# A nanobody on the strands of an autotransporter domain

The nanobody covered a run of beta strands and adjoining loops, a mostly polar surface with an exposed phenylalanine beside an arginine. The target was an autotransporter outer membrane beta-barrel domain-containing protein from Pasteurellaceae, possibly just one domain of it. All structures and changes in binding described here were computed, not measured.

Target sequence: MHAESGQLVLKQGSLTVANIILGEKSELMFASDYELNGKFTHQGKFTFAHHEPTPVFKNVTINEDYQGHNGTLHLSADFNGTTNPTDTLFIRGNATGKTRVAIHHIGADAENAVNGVKIIETNTSTDNAFV

Starting nanobody: QVQLQESGGGLVQAGGSLRLSCAASGRTSNIFNMGWYRQAPGKERELVATINSYGRPYYADSVRGRFTIARDNAKNTVYLQMNSLNPEDTAVYYCNALQNRRSTSEAEWYWGQGTQVTVSS

The two are predicted to dock like this:
Amino acid sequence: MHAESGQLVLKQGSLTVANIILGEKSELMFASDYELNGKFTHQGKFTFAHHEPTPVFKNVTINEDYQGHNGTLHLSADFNGTTNPTDTLFIRGNATGKTRVAIHHIGADAENAVNGVKIIETNTSTDNAFV
Amino acid sequence: QVQLQESGGGLVQAGGSLRLSCAASGRTSNIFNMGWYRQAPGKERELVATINSYGRPYYADSVRGRFTIARDNAKNTVYLQMNSLNPEDTAVYYCNALQNRRSTSEAEWYWGQGTQVTVSS
Repeated sequence: MHAESGQLVLKQGSLTVANIILGEKSELMFASDYELNGKFTHQGKFTFAHHEPTPVFKNVTINEDYQGHNGTLHLSADFNGTTNPTDTLFIRGNATGKTRVAIHHIGADAENAVNGVKIIETNTSTDNAFV
Repeated sequence: QVQLQESGGGLVQAGGSLRLSCAASGRTSNIFNMGWYRQAPGKERELVATINSYGRPYYADSVRGRFTIARDNAKNTVYLQMNSLNPEDTAVYYCNALQNRRSTSEAEWYWGQGTQVTVSS
């Protein structure tokens, strides 16, 4: 699959292809939990949909390797100091390249830092794969 | 908060079969994906197969058509049926589970201790 431009909204389920390529002007938006079965190359926008006033936090799983090409990853977190619920990206393969991470903070001040809360989990990751 | 216990590993001749099991215990209600990784000596750990809560499997290319993953949600157990084994399948096999973070504040990626599979020629 190769997306060159525009927005694709994914609503529950999975996508199975050999390769998933997001071009610079393209966006994958996840409205719910989702599985991507294929090697992922990303230079566009990878977005967990925001829901207000009642946030819905989502898990997205990539079952193979992830290669960042300076794309962005947009996800939400509620740093409430107790449970700290967040969107979470699981990469079951190896993560490389570079991806910029933008976190939308829900609720009160983010002074209750993300220490010990993992928002992106990988089998392996090169240094600075997510910044 | 989730413990994974593997069983079923062992020694088998090439062309043979083994069935691995992994039982999850503890706070298991929010496990949405289970799977198997393997690590051969001197190699990086690699994904073998996964299965989601709907029973939809995914397989690495190296095992597709030979291995079958299945899940029993009532028992919180995942199985890996391994057929047509060859020496390249020799590795420690690790069970893995993904749990929805919204129910815990810490680990959402759990590992078993591993079970050895050795395929002799």

Numbering runs sequentially along each chain, without an antibody scheme. Replacements are always in the binder, and the parent sequence means the best design up to that point.

## CDR3 and its neighbors over the strands

The first variant combined Asn96Glu, Glu108Phe and Trp109Met in CDR3. Asn96 had hydrogen-bonded to target Arg92, Glu108 had rested on target Phe90, and Trp109 had covered target Phe90, Ile91, Arg92, Glu121 and Thr122. The takeaway was that predicted binding deteriorated. No reliable pose emerged, so contacts could not explain the loss.

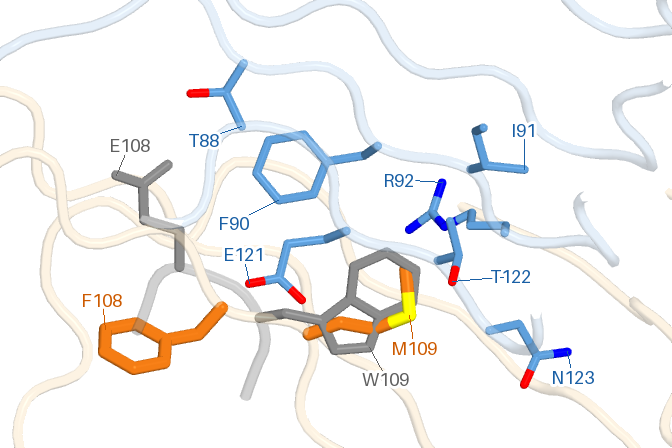
Trp109Met and Glu108Phe near target Phe90, Arg92 and Glu121, with old side chains gray, new ones orange and target residues blue. Each close-up shows one of several predicted models, with close polar atoms joined by dashes; the discussion ignores those that don't recur across predictions.

Next came Met34Tyr, Arg102Pro and Trp109Glu. Met34 in CDR1 had grazed target Arg92, Arg102 had lain against target Phe57 and Lys58, and Trp109 had covered the patch around target Phe90. Judged against the parent sequence, the modeled hold was far looser. The pose was uncertain, though a carboxylate near target Glu121 or a proline constraining CDR3 could have contributed.

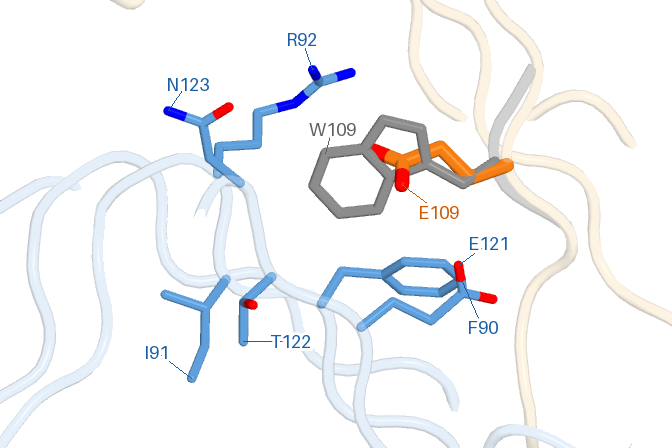
Trp109Glu, laid onto the earlier pose, beside target Phe90, Arg92 and Glu121.

Asn33Asp and Asn100Arg replaced a CDR1 residue hydrogen-bonded to target Glu35 and Arg92 and a CDR3 residue brushing target Asn59. The modeled complex suggested looser binding. Asp33 formed a salt bridge with target Arg92 but sat near the like-charged Glu35, while Arg100 paired with the binder's own Asp33. A hydrogen bond to target Asn94 appeared, but one to target Phe57 and packing on Thr83 were lost, perhaps because CDR3 had rearranged.

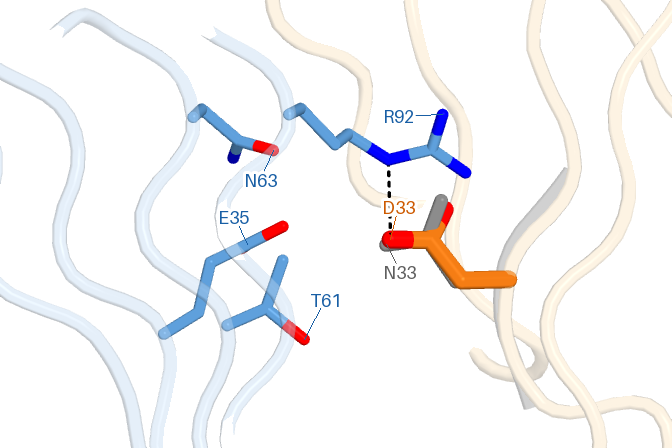
Asn33Asp with target Glu35 and Arg92.

Gly35Lys and Leu98Phe changed the center, where Gly35 had lightly met target Arg92 and Leu98 had nestled against target Phe90 and Arg92. In this variant, the predicted hold was much weaker. No convincing pose remained. Both larger side chains may have crowded the site, with lysine also bringing positive charge toward the arginine.

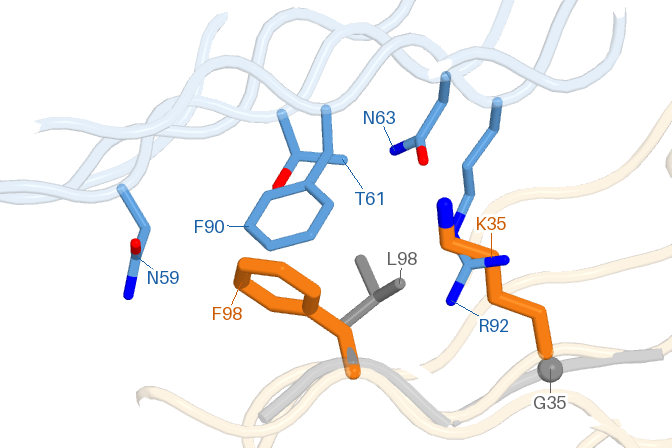
Leu98Phe and Gly35Lys, laid onto the earlier pose, near target Phe90 and Arg92.

## CDR2 and the polar flank

Asn52Glu and Tyr58Leu in CDR2 came with Arg102Tyr. Asn52 had touched target Glu35, Tyr58 had lain across target Asn37, Asn63 and Glu64, and Arg102 had hydrogen-bonded to the backbone of target Phe57. Computed binding came out far weaker than for the parent sequence, with no dependable pose. Glu52 may have repelled target Glu35, and leucine could not reproduce tyrosine's hydrogen bond to target Glu64.

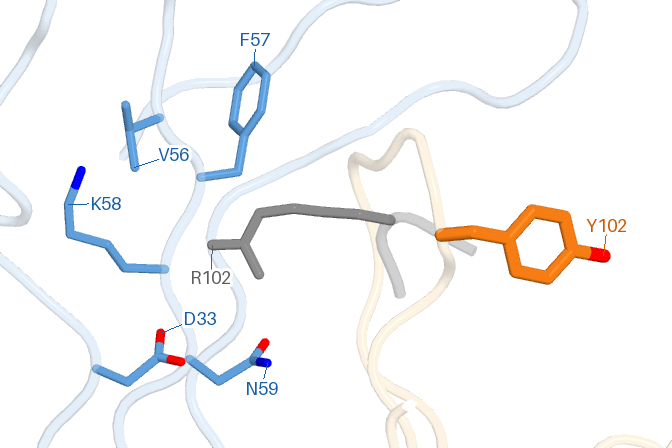
Arg102Tyr, laid onto the earlier pose, beside target Phe57 and Lys58.

## Where CDR1 meets CDR3

Phe32Leu, Asn33Ile and Arg102Asn followed. Phe32 had leaned on target Asn59 and Phe90, Asn33 had linked target Glu35 and Arg92, and Arg102 had reached target Phe57 and Lys58. This variant was predicted to bind much worse. Its placement was unresolved, but isoleucine's inability to form side-chain hydrogen bonds was one plausible cost.

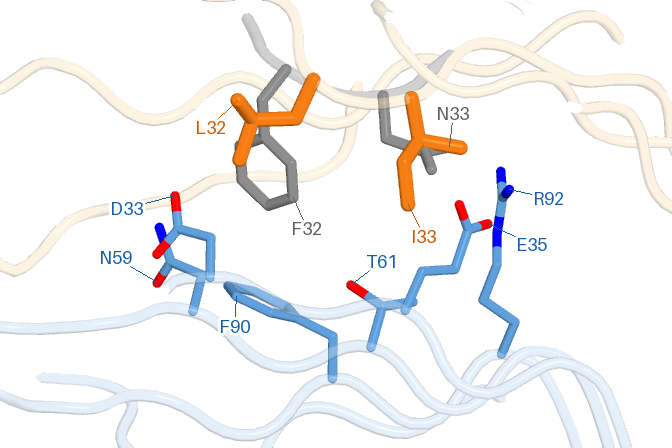
Asn33Ile and Phe32Leu near target Glu35, Asn59, Phe90 and Arg92.

Leu98Ser and Arg101Glu replaced the leucine against target Phe90 and Arg92 and an arginine contacting target Thr86, Val117 and the Lys118 backbone. The upshot was a steep fall in predicted binding. Without a trustworthy pose, lost nonpolar packing and the charge reversal both remained possible causes.

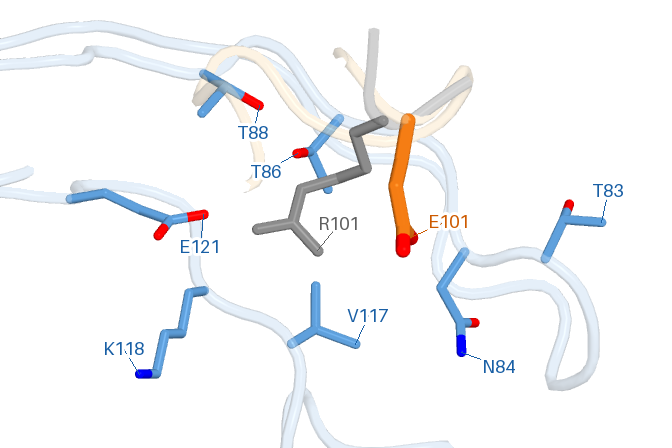
Arg101Glu, laid onto the earlier pose, near target Thr86, Val117 and Lys118.

Asn33Asp, Met34Trp and Trp109Met were also made on the starting sequence. All three old residues had met target Arg92, Met34 only faintly, and Trp109 had extended across target Phe90 to Thr122. Against the parent sequence, the modeled hold was firmer, and all three replacements were carried forward. Asp33 formed a salt bridge with target Arg92 despite nearby Glu35, Trp34 only grazed that arginine, and Met109 kept contact with target Glu121 and Thr122. Framework Glu44 gained a hydrogen bond to target Asn94. Both new polar links had also appeared with Asn33Asp and Asn100Arg, so they alone did not explain the gain.

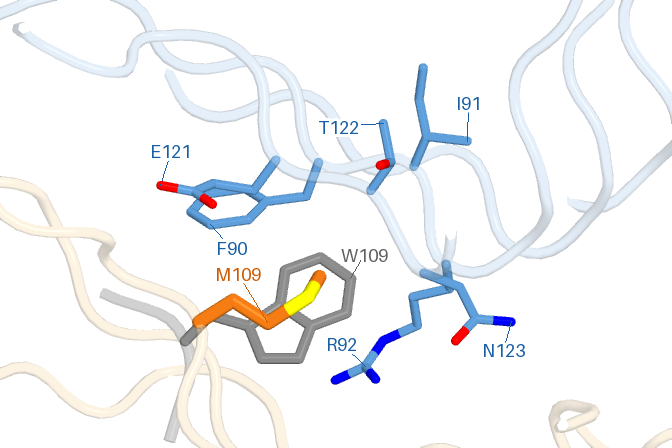
Trp109Met beside target Phe90, Glu121 and Thr122.

## CDR3 along the target's loops

Asn100Arg, Glu106Arg and Glu108Phe came together. Asn100 now hydrogen-bonded to target Asn59, Glu106 had no lasting partner, and Glu108 lay on target Phe90. Computed binding came out stronger, and this became the parent sequence. The pose shifted: Arg100 kept the bond to target Asn59, Arg106 reached target Asn84, and binder Ala107 settled on target Phe90, which Phe108 merely skimmed. Binder Arg101 lost its hydrogen bonds to target Thr86 and Lys118. Shedding negative charge near target Glu121 may have helped, though no replacement was isolated.

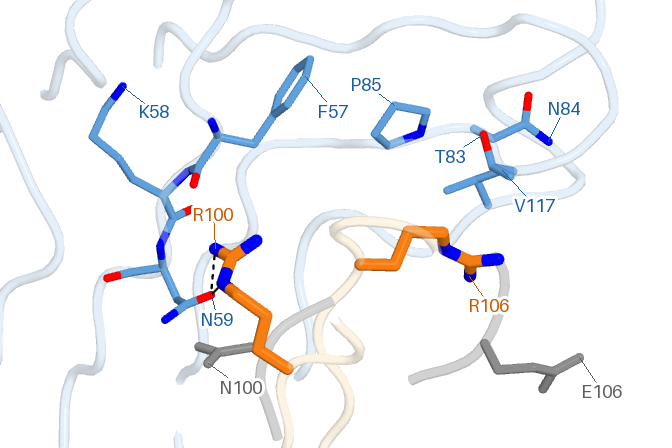
Glu106Arg and Asn100Arg near target Asn84 and Asn59, with the old binder laid onto the new pose.

## The central arginine and its surroundings

Trp34Asp, Asn52Asp and Asn96Tyr replaced, respectively, a light contact with target Arg92 and hydrogen bonds to target Glu35 and Arg92. The modeled complex suggested much looser binding. The binder adopted a different pose, with Asp34 unengaged, Asp52 near the like-charged target Asp127, and Tyr96 on target Val131. The original site probably accommodated the added charge or bulk poorly.

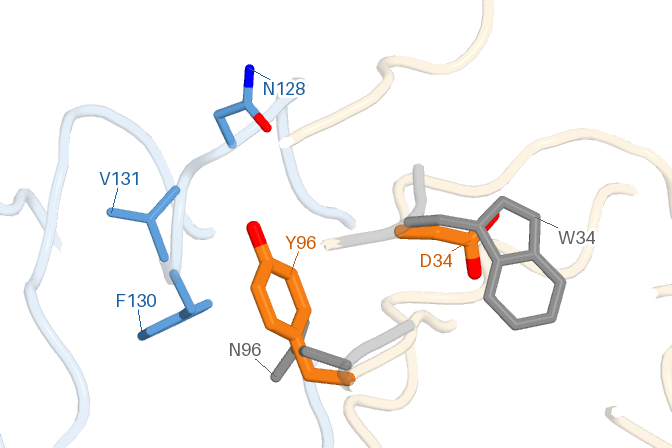
Asn96Tyr and Trp34Asp with target Asn128, Phe130 and Val131, the old binder laid onto the new pose.

Phe32Leu, Tyr54Glu and Ser105Gly spanned all three CDRs. Phe32 had rested on target Asn59, Tyr54 had hydrogen-bonded to target Gln12, and Ser105 had brushed target Phe57, Pro85 and Thr86. In this variant, the predicted hold was weaker. None of the new residues kept a steady contact, and losing the aromatic side chains was the likelier cost.

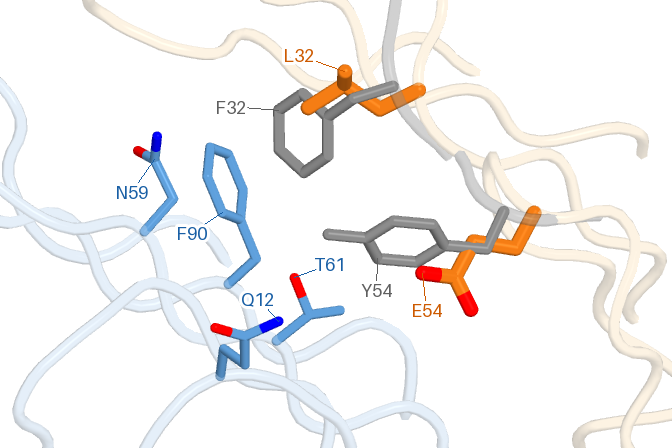
Phe32Leu and Tyr54Glu with target Asn59 and Gln12.

Phe32Tyr, Asp33Val and Leu98Tyr altered the contact with target Asn59, the salt bridge to target Arg92, and the packing against target Thr61, Phe90 and Arg92. This variant was predicted to bind far worse, and it could not be placed reliably. Removing the carboxylate and enlarging the central leucine may both have hurt.

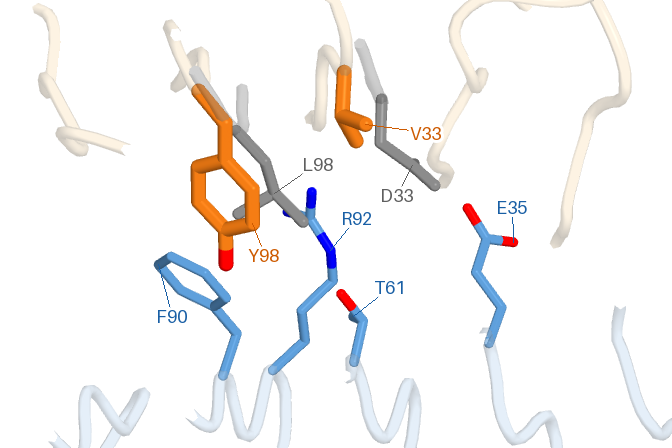
Leu98Tyr and Asp33Val near target Glu35, Phe90 and Arg92.

Asn96Glu was then tried alone, replacing the amide hydrogen-bonded to target Arg92. Here the takeaway was improved predicted binding, and the replacement was kept. Glu96 formed a salt bridge with that arginine, which also gained packing from binder Asp33 and a hydrogen bond from the Trp34 backbone. Charge pairing was the likely reason. The parent sequence now contained every replacement from the unsuccessful first variant, so their effect evidently depended on the surrounding sequence.

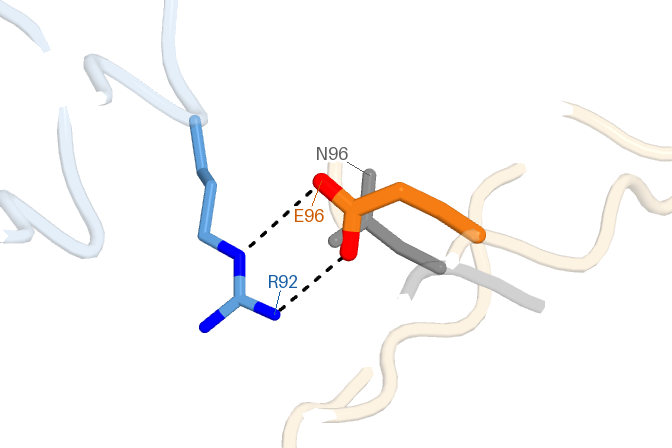
Asn96Glu beside target Arg92.

## The rim and the CDR3 loop

Asn30Gly and Ser105Gly removed a CDR1 side chain with no stable target contact and a serine whose backbone now hydrogen-bonded to that of target Thr86. Judged against the parent sequence, the computed hold was firmer, and both were retained. Gly30 remained unengaged, and Gly105 only grazed target Pro85 and Thr86. Binder Thr50 gained a hydrogen bond to target Asn63, while Arg106 lost packing against target Pro85 and Val117. These contacts did not clearly explain the gain, though glycine may have eased loop strain.

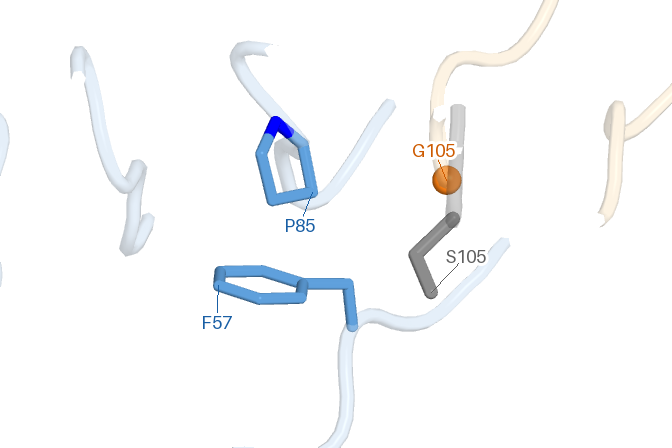
Ser105Gly near target Phe57 and Pro85.

Leu98Val, Thr104Val and Gly105Ser changed the leucine on target Phe90 and Arg92, a threonine against target Thr83, and the glycine skimming target Pro85 and Thr86. The model suggested much looser binding and offered no credible pose. Shorter, branched valine may have filled the leucine's space poorly, but the other replacements could have contributed.

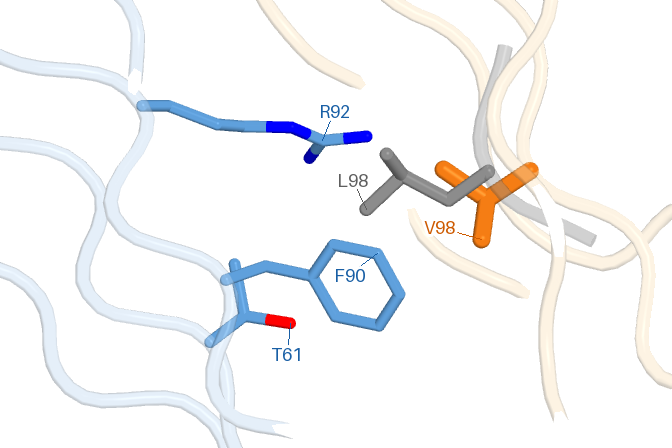
Leu98Val near target Thr61, Phe90 and Arg92.

## The interface as a whole

The best design carried Asn30Gly, Asn33Asp, Met34Trp, Asn96Glu, Asn100Arg, Ser105Gly, Glu106Arg, Glu108Phe and Trp109Met. It had a confidently modeled interface and was predicted to bind far better than the start.

Final sequence: QVQLQESGGGLVQAGGSLRLSCAASGRTSGIFDWGWYRQAPGKERELVATINSYGRPYYADSVRGRFTIARDNAKNTVYLQMNSLNPEDTAVYYCEALQRRRSTGRAFMYWGQGTQVTVSS

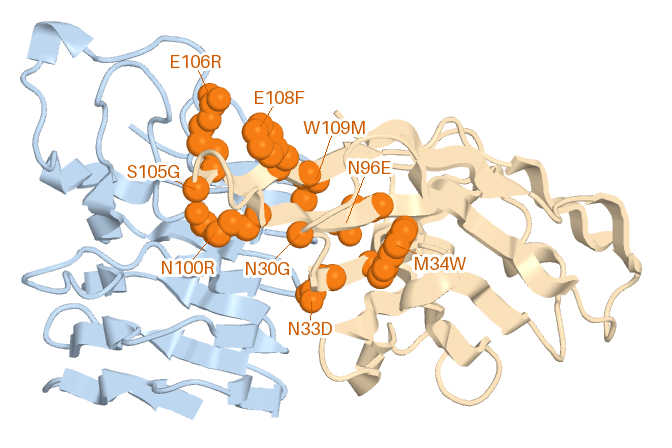
The final complex, with the target pale blue, the binder pale orange and side chains differing from the start as orange spheres.

The predictions favored surrounding target Arg92 with carboxylates at binder positions 33 and 96, although only Glu96 was tested alone. They favored nonpolar cover for target Phe90 from binder Phe32, Leu98, Ala107 and Met109. Around that center, the preferred design used arginines at 100 and 106 to reach the target's loops, and kept hydrogen-bonding side chains in CDR2 (Asn52, Tyr54, Arg56 and Tyr58) and the framework (Tyr37, Glu44 and Arg45).

The predictions disfavored every variant that replaced binder Leu98 or Phe32, put a nonpolar residue at 33, or added an acid to CDR2. Those changes always came with others, so they are risks to avoid rather than isolated causes.